Changing a nanobody against an Actinomycetes reductase C-terminal domain-containing protein

The target is a reductase C-terminal domain-containing protein from Actinomycetes: MCWGVHSTDQYDLGMEYTGYAEPGGYDRVVFRGDVAGREFIAFWLAGGKVLAGMNVNVWDVTDPIRELVRSGRPVDAERLADPAVPLGEL

The starting nanobody, numbered sequentially rather than by an antibody scheme: EVQLVESGGGLVQPGGSLRLSCAASGGTFYLSRVGWFRQAPGKEREFVAAIIPIISYTAYADSVKGRFTISADNSKNTAYLQMNSLKPEDTAVYYCAKRFNRGPYDWGQGTLVTVSS

This is the structural model for those sequences.
């Protein structure tokens, strides 16, 4: 029996995980957004490449995260962490 | 199938402490959101606390902030809820819950906490 959490519970952590970072397979975690305010994305990197992303209470970002993971191209960690840089321009 | 087993509930006086445990088997603990909800008689189930173990990120309901602390031990696939300064209003059945991505919640069977003099 699955009981739903009330949709108005602002303290619950809505999250999605895109890609896959094996334990020991990444060398850096980069945060983007308001971690204290529960609205952020965490990225797992290896050699400057995004292996996975986890968006917490930030929605409609799985497509650009999937593209970062799929492309395998290096990204600048400071730009990745900067909310002023759109995810699609990384 | 993910199974969640809560323990640590009981009867305690106001101002006292209890520590709840939630041991998970099956599925991904480390990448999931794990936490507690509670339900008092005649009330709706409400959020208490949650952790995302891989980043050690925690969130608390305002009613328990500063009194309850959630933590996780990834080697044991176990989350803990340390409950201090307990009040009669904290009396409820406490349910461990785990969710990966937008999947369904997995729920424990619940452990009763009674705060009464």
């Amino acid at each position: 029996m699955c009981w739903g959490v009330h949709s108005t519970d602002q303290y619950d952590l809505g999250m999605e995980y895109t890609g896959y970072a094996e334990p020991g397979g990444y060398d850096r975690v980069v945060f983007r957004g308001d971690v204290a305010g529960r609205e952020f994305i965490a990225f797992w990197l290896a050699g400057g490449k995004v292996l996975a992303g986890m968006n917490v209470n930030v929605w409609d970002v799985t497509d650009p995260i999937r593209e970062l993971v799929r492309s395998g191209r290096p990204v600048d960690a400071e730009r990745l962490a900067d909310p002023a840089v759109p995810l699609g321009e990384l | 199938e993910v199974q969640l087993v809560e323990s640590g509930g009981g009867l305690v006086q106001p101002g006292g402490s209890l520590r709840l445990s939630c041991a998970a088997s099956g599925g991904t603990f480390y990448l999931s959101r794990v936490g507690w909800f509670r339900q008092a008689p005649g009330k709706e189930r409400e959020f208490v606390a949650a952790i995302i173990p891989i980043i050690s990120y925690t969130a608390y309901a305002d009613s328990v902030k500063g009194r309850f602390t959630i933590s996780a031990d990834n080697s044991k696939n176990t989350a803990y809820l340390q409950m201090n300064s307990l009040k009669p209003e904290d009396t409820a059945v406490y349910y461990c819950a785990k969710r990966f991505n937008r999947g369904p919640y997995d729920w424990g069977q619940g452990t009763l906490v009674t705060v009464s003099s």

All structures and effects on binding described here are computed predictions, not measurements.

Trial 1. Problem: Would T58P tighten or loosen the grip on the target? Solution: Tighten it greatly, by prediction, and this variant becomes the incumbent. Neither threonine nor proline at this CDR2 position holds a steady target contact, so the contacts do not explain the gain. Proline may restrain the backbone between the binder's Tyr57 and Ala59, which both touch the target.

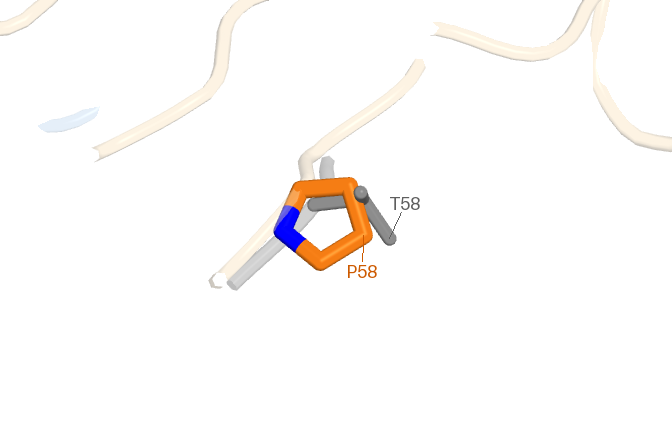
The T58P site, with the old side chain gray and the new one orange; target residues, blue in close-ups, are too distant to appear. Dashes in these pictures mark polar contacts in a single prediction; the text goes by what most predictions agree on, which may be fewer bonds.

Trial 2. Problem: What is the expected affinity change for the R33I, N101G and P104S variant? Solution: A predicted decrease, so the incumbent stays. In CDR1, Ile33 extends arginine's contact with target Leu13 to Gly14 and Met15. In CDR3, Gly101 gives up asparagine's contact with target Glu16 and its hydrogen bond to the Tyr17 backbone, while position 104 has no steady contact either way. The pose shifts, and no single change can be blamed.

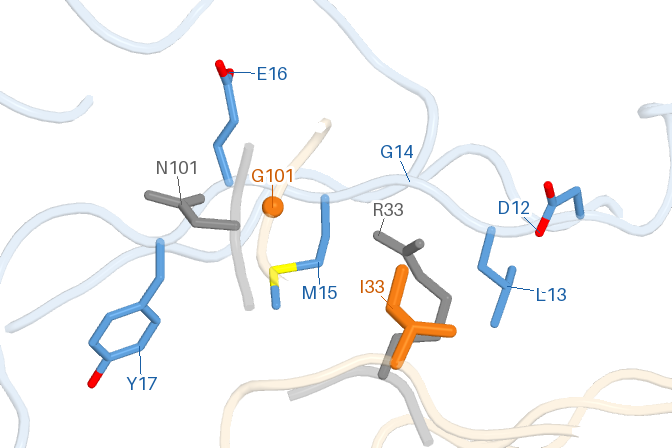
R33I and N101G beside the target stretch from Asp12 to Tyr17.

Trial 3. Problem: Any binding benefit from F100Y with N101G? Solution: Yes, a predicted benefit, and both CDR3 changes are kept. Where Phe100 has no steady contact, Tyr100 lies against target Met15 and Glu16 and hydrogen-bonds to the Tyr17 backbone. Gly101 trades asparagine's contacts for a backbone-to-backbone hydrogen bond with target Met15. The binder's Arg99 gains a salt bridge to target Asp12, although its Arg102 loses one to target Glu16. Together, the changes may seat the loop closer along the target strand.

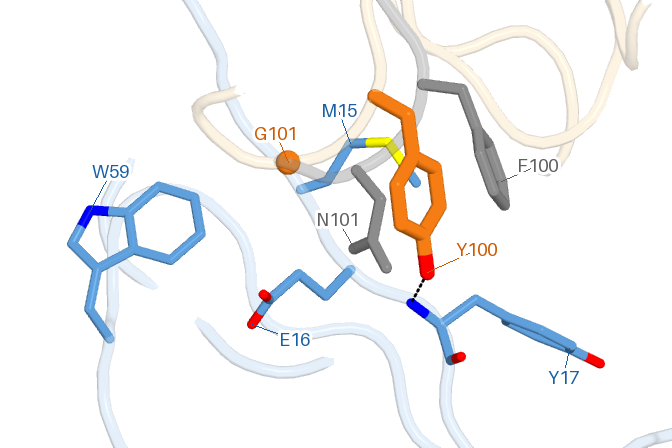
F100Y and N101G near target Met15, Glu16, Tyr17 and Trp59, with the old binder laid onto the new pose.

Trial 4. Problem: Would L31F strengthen or weaken the hold? Solution: It is predicted to weaken it, and the incumbent stands. In CDR1, Leu31 rests against target Tyr17, and the larger phenylalanine reaches Tyr20 as well. An added aromatic contact looks attractive, so the contacts leave this loss unexplained.

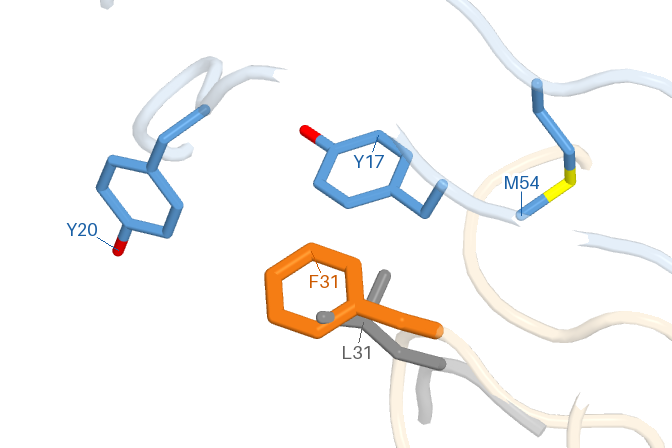
L31F with target Tyr17, Tyr20 and Met54.

Trial 5. Problem: How is affinity expected to move with I52L and G101S? Solution: Sharply down in the prediction, so neither is kept. In CDR2, Ile52 touches target Leu13, Met15, Met54 and Val56, whereas leucine retains only Leu13 and Met54. Ser101 bonds to the target backbone at Tyr17 in place of Met15, and the binder's Arg99 loses its salt bridge. Leucine's different branching may fit this hydrophobic patch poorly, but it is not tested alone.

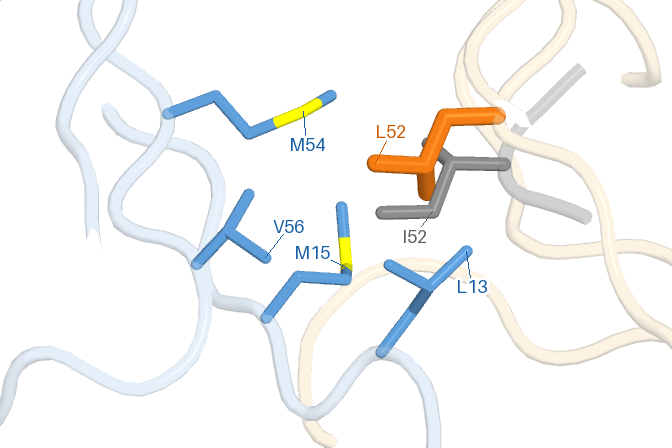
I52L among target Leu13, Met15, Met54 and Val56.

Trial 6. Problem: Does binding gain from A59V with Y105P? Solution: No, the pair is a large predicted liability and is dropped. In CDR2, Val59 adds target Tyr11 to alanine's contacts with Leu13 and Arg38. In CDR3, Pro105 meets target Trp3 but lacks tyrosine's hydrogen bond to Asp12. The pose shifts, and the binder's Arg33 and Phe47 also let go of that aspartate, which may contribute to the loss.

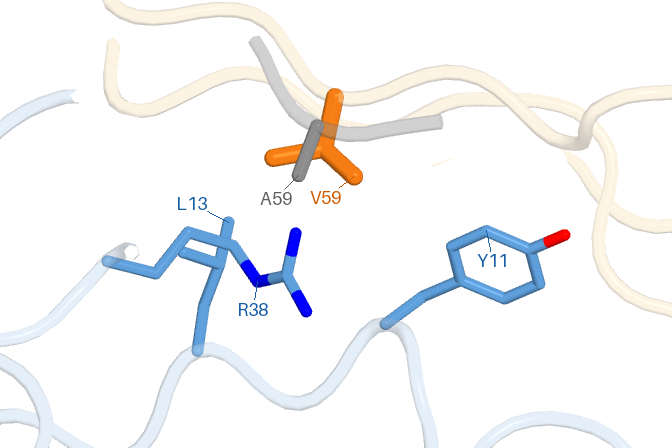
A59V beside target Tyr11, Leu13 and Arg38.

Trial 7. Problem: Would I51L, I54L and Y57R tighten or loosen the grip? Solution: Loosen it greatly, by prediction, and the incumbent remains. The variant cannot be placed reliably, so its contacts are unknown. In the incumbent's CDR2, Ile51 grazes target Leu13, and Ile54 meets target Trp44 and Met54. The binder's Tyr57 nestles among target Leu13, Val35, Arg38 and Phe40. An arginine there would remove the ring and put positive charge near target Arg38, a plausible but unisolated cause.

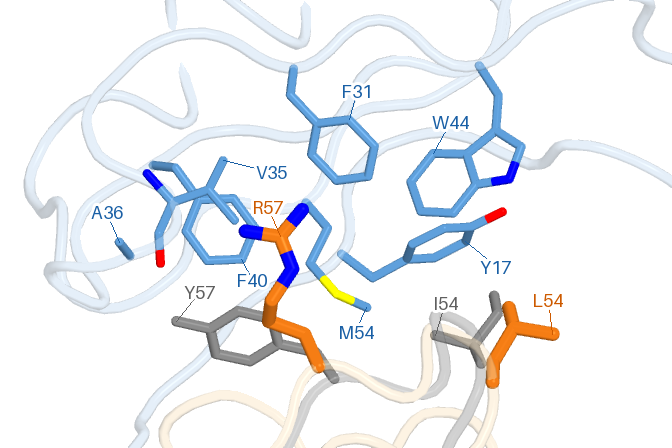
Y57R and I54L laid onto the earlier design's pose, near target Val35, Phe40, Trp44 and Met54.

Trial 8. Problem: What affinity change is expected from R99K with G101H? Solution: A large predicted decrease, and both are discarded. Lys99 loses arginine's salt bridge to target Asp12 and its hydrogen bond to the Leu13 backbone. His101 exchanges glycine's bond to target Met15 for contacts with Glu16 and Tyr17, while the binder's Tyr100 loses its hold on that strand. The bulkier histidine may be displacing its CDR3 neighbours.

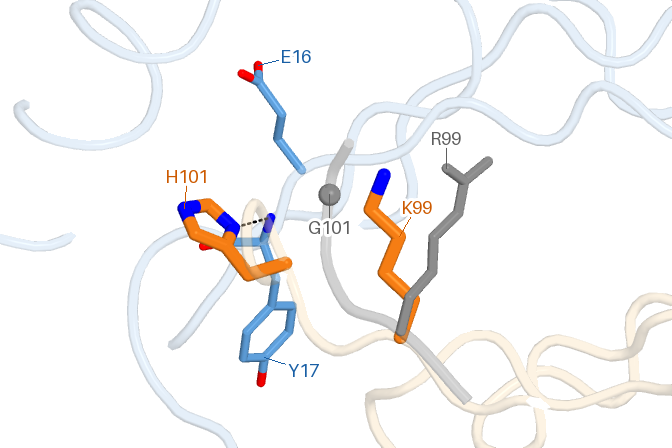
G101H and R99K with target Glu16 and Tyr17, the old binder superposed on the new pose.

Trial 9. Problem: Any binding benefit from I51K, I54V and G101L? Solution: None; the set is a large modelled liability and is not kept. Lys51 loses a faint contact with target Leu13, and the shorter Val54 keeps target Trp44 but not Met54. Leu101 leans on target Met15 and Tyr17 without glycine's backbone bond. The pose moves, and the three effects cannot be separated.

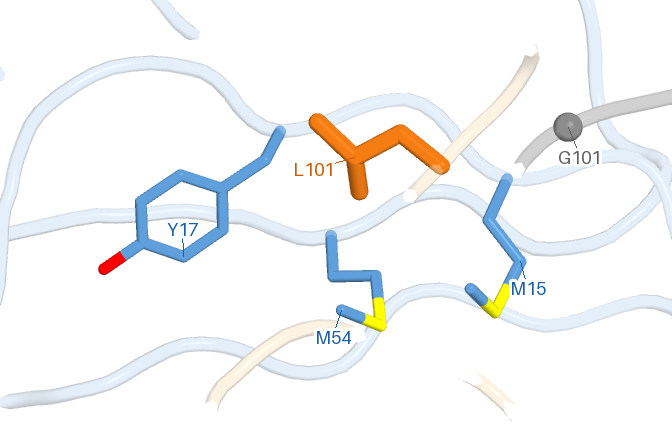
G101L near target Met15, Tyr17 and Met54, with the old binder laid onto the new pose.

Trial 10. Problem: Would L31F, R33V and A59V tighten or loosen the grip? Solution: Tighten it, the prediction says, and all three enter the incumbent. Val33 gives up arginine's salt bridge to target Asp12 but lies along Leu13, Gly14 and Met15, a stretch that plausibly suits a compact nonpolar group. Phe31 adds target Tyr20, and Val59 keeps alanine's partners, target Leu13 and Arg38. The framework's Ala61 and Asp62 gain contacts with target Tyr11. L31F alone is unfavourable in trial 4, so being carried forward does not prove that a change helps.

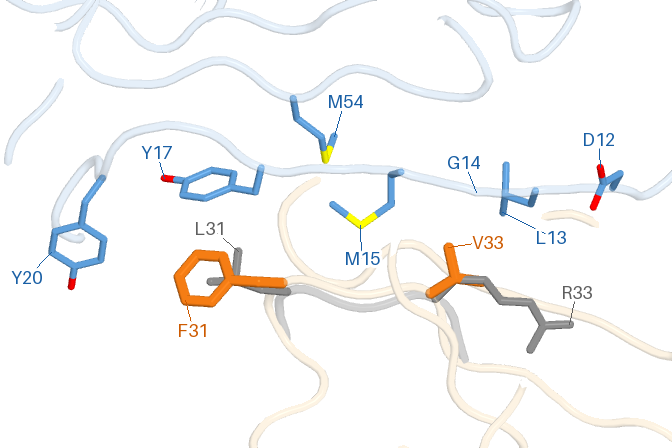
R33V and L31F with target Asp12 through Met15, Tyr17, Tyr20 and Met54.

Trial 11. Problem: What is the expected affinity change for V59W with R102I? Solution: A steep computed decrease, leaving the incumbent in place. Trp59 keeps valine's partners and bonds to the backbone of target Tyr11. In CDR3, Ile102 forfeits arginine's contact with target Trp59 and its salt bridge to Asp60, and only brushes the surface. The pose shifts, perhaps through added bulk, lost charge or both.

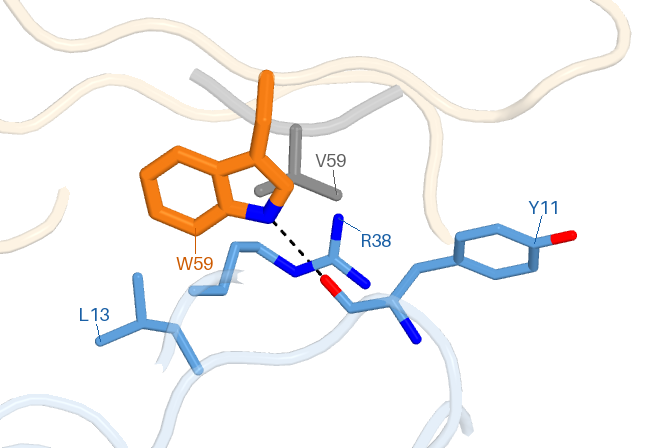
The binder's V59W beside target Tyr11, Leu13 and Arg38.

Trial 12. Problem: Do F31M, S32W and R102M bring any binding benefit? Solution: No, they are a predicted liability and are set aside. Met31 still reaches target Tyr17 and Tyr20, and Trp32, like serine, only skims target Met15. Met102 stays against target Trp59 but cannot form the salt bridge to Asp60. That lost charge pair is the most visible explanation, though it is not isolated.

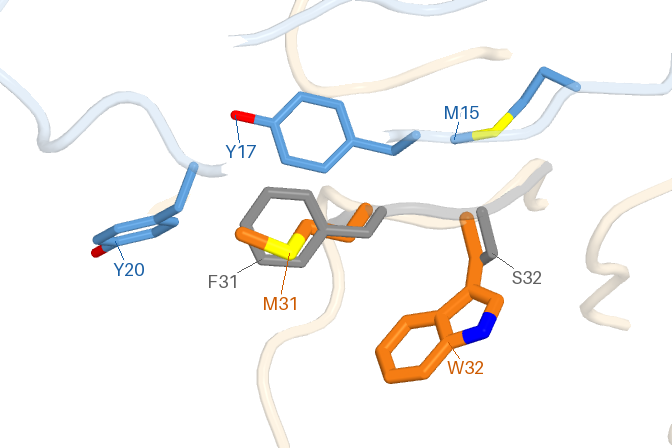
F31M and S32W near target Met15, Tyr17 and Tyr20.

Trial 13. Problem: Would S32A with G101L firm up or relax the hold? Solution: Relax it greatly, as modelled, so the incumbent stays. Binder position 32 keeps its marginal contact with target Met15. Leu101 presses against target Glu16 but loses the backbone bond to Met15, and the binder's Val33, Ile54 and Ile55 shed contacts too. As in trial 9, leucine may be too large to let the backbones meet.

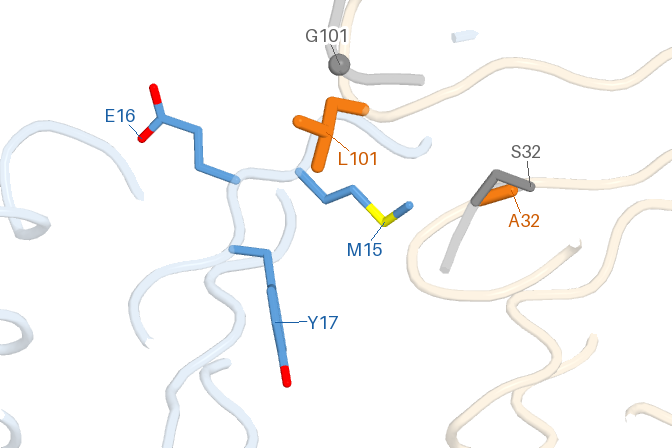
G101L and S32A with target Met15, Glu16 and Tyr17, the old binder overlaid on the new pose.

Trial 14. Problem: How should V33F affect affinity? Solution: A large decrease is predicted, and valine stays. Phe33 keeps target Leu13, Gly14 and Met15 and adds Val56. However, the binder's Ile52 loses target Leu13 and Met15, and its Ile55 loses target Met54. The ring seems to win its contact by crowding CDR2 off the same patch.

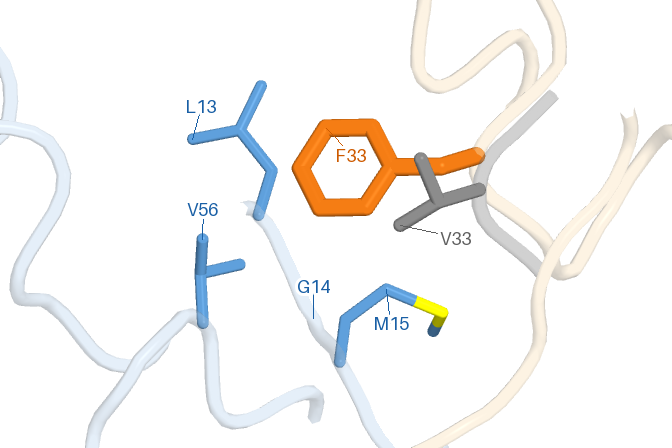
V33F against target Leu13, Gly14, Met15 and Val56.

Trial 15. Problem: Any binding benefit from R99K alone? Solution: No predicted benefit and no harm, so the incumbent keeps arginine. Lysine makes the same salt bridge to target Asp12 and hydrogen bond to the Leu13 backbone. Either long, positive side chain appears to serve, which points to G101H, or the combination, as the trouble in trial 8.

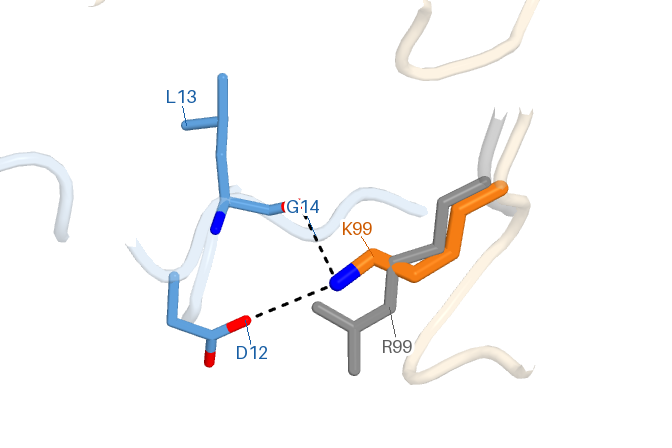
R99K beside target Asp12, Leu13 and Gly14.

Trial 16. Problem: Would F31Y tighten or loosen the grip? Solution: Neither, likely; predicted binding is about the same, and Phe31 stays. Tyr31 holds on to target Tyr17 but not Tyr20. Together with trial 4, this suggests that reaching target Tyr20 is worth little.

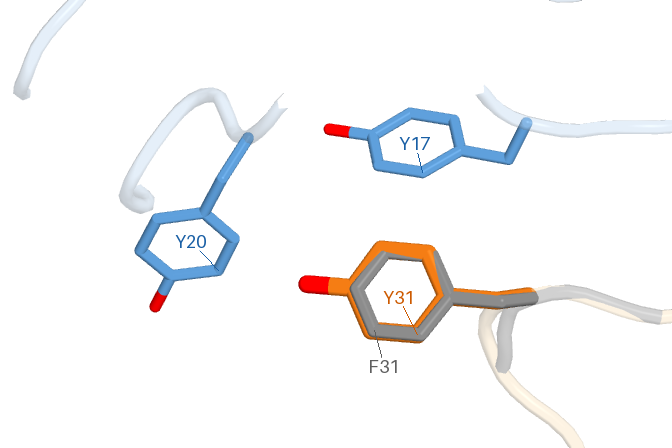
F31Y with target Tyr17 and Tyr20.

Trial 17. Problem: What is the expected affinity change for V33N? Solution: A predicted decrease, so it is not adopted. Asn33 touches target Leu13 and bonds to its backbone, but loses valine's contacts with Gly14 and Met15. The binder's Arg99 meanwhile loses its own bond to that backbone. The polar side chain apparently swaps one hydrogen bond for another at the cost of nonpolar packing.

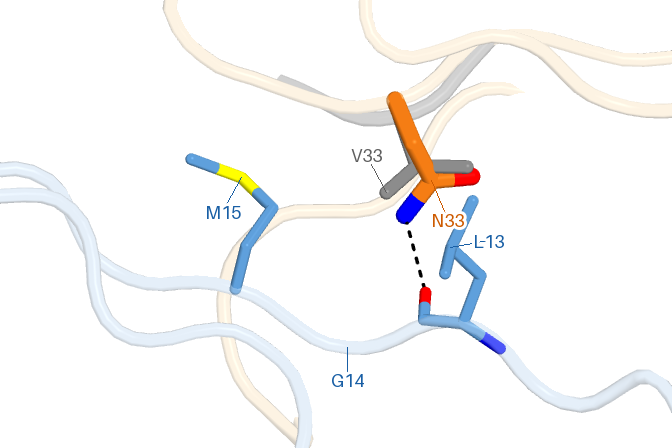
V33N beside target Leu13, Gly14 and Met15.

Trial 18. Problem: Does G101S alone benefit binding? Solution: It neither helps nor harms in the prediction, and glycine stays. Ser101 preserves the backbone bond to target Met15 while touching and hydrogen-bonding to Glu16. Serine seems small enough to fit here, which casts more suspicion on I52L in trial 5, although the surrounding design differs.

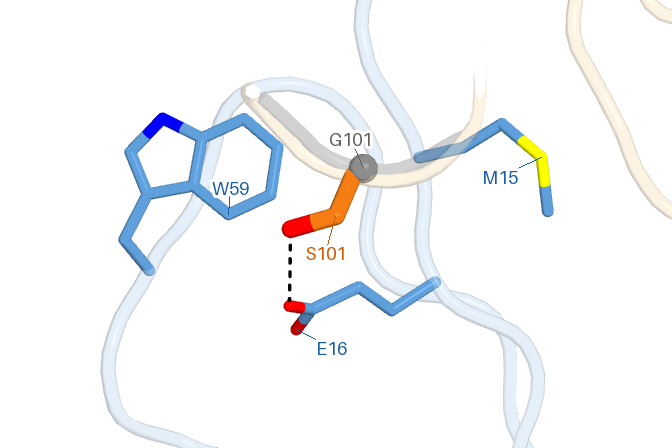
G101S near target Met15, Glu16 and Trp59.

Trial 19. Problem: Would G101E tighten or loosen the grip? Solution: Loosen it greatly, by prediction, and the incumbent stands. Glu101 lies against target Met15 and Glu16 without the backbone bond, and the binder's Val33, Ile52 and Ile55 lose contacts. Size probably matters, as with leucine and histidine, and a negative charge beside target Glu16 may add to the cost.

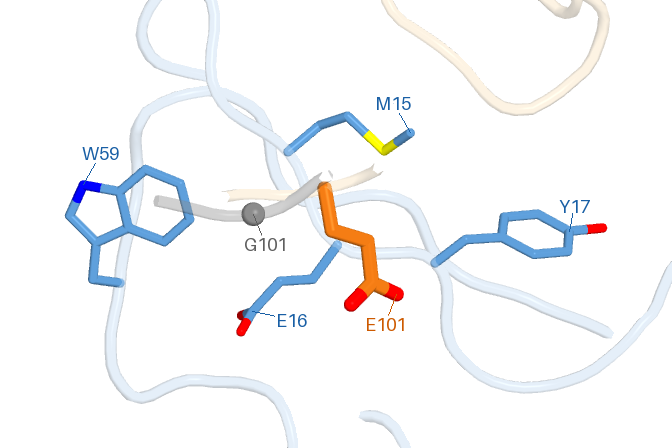
G101E near target Met15, Glu16, Tyr17 and Trp59.

The best design overall comes from trial 10. It carries L31F, R33V, T58P, A59V, F100Y and N101G, has a confidently modelled interface, and is predicted to bind far better than the starting nanobody.

Its sequence is: EVQLVESGGGLVQPGGSLRLSCAASGGTFYFSVVGWFRQAPGKEREFVAAIIPIISYPVYADSVKGRFTISADNSKNTAYLQMNSLKPEDTAVYYCAKRYGRGPYDWGQGTLVTVSS

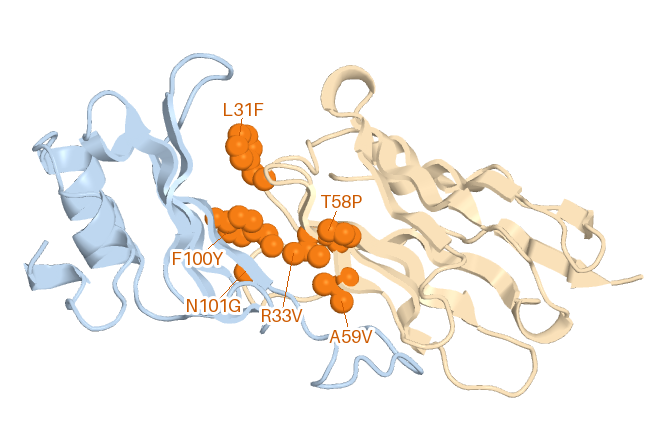
The final complex, with the target pale blue, the binder pale orange and the side chains that differ from the start as orange spheres.

Against this target, the predictions favor a hydrophobic CDR2. The binder's Ile52, Ile54 and Ile55 cover a patch that includes target Leu13, Met15, Phe40, Trp44 and Met54, while its Tyr57 sits against target Val35, Arg38 and Phe40. Proline is favored at binder position 58 despite making no steady contact. In CDR1, position 33 does better with compact, nonpolar valine than with a ring or an amide, and an aromatic at 31 brings no demonstrated advantage.

In CDR3, the predictions favor a positive side chain at 99 for target Asp12, tyrosine at 100 along the target strand, and glycine or serine at 101 so that the backbone can pair with target Met15. Arginine at 102 appears to suit target Trp59 and Asp60, though it is only replaced alongside other changes. The things to avoid are larger side chains at binder position 101, aromatic bulk at 33, and any new contact won by dislodging neighbours from the target.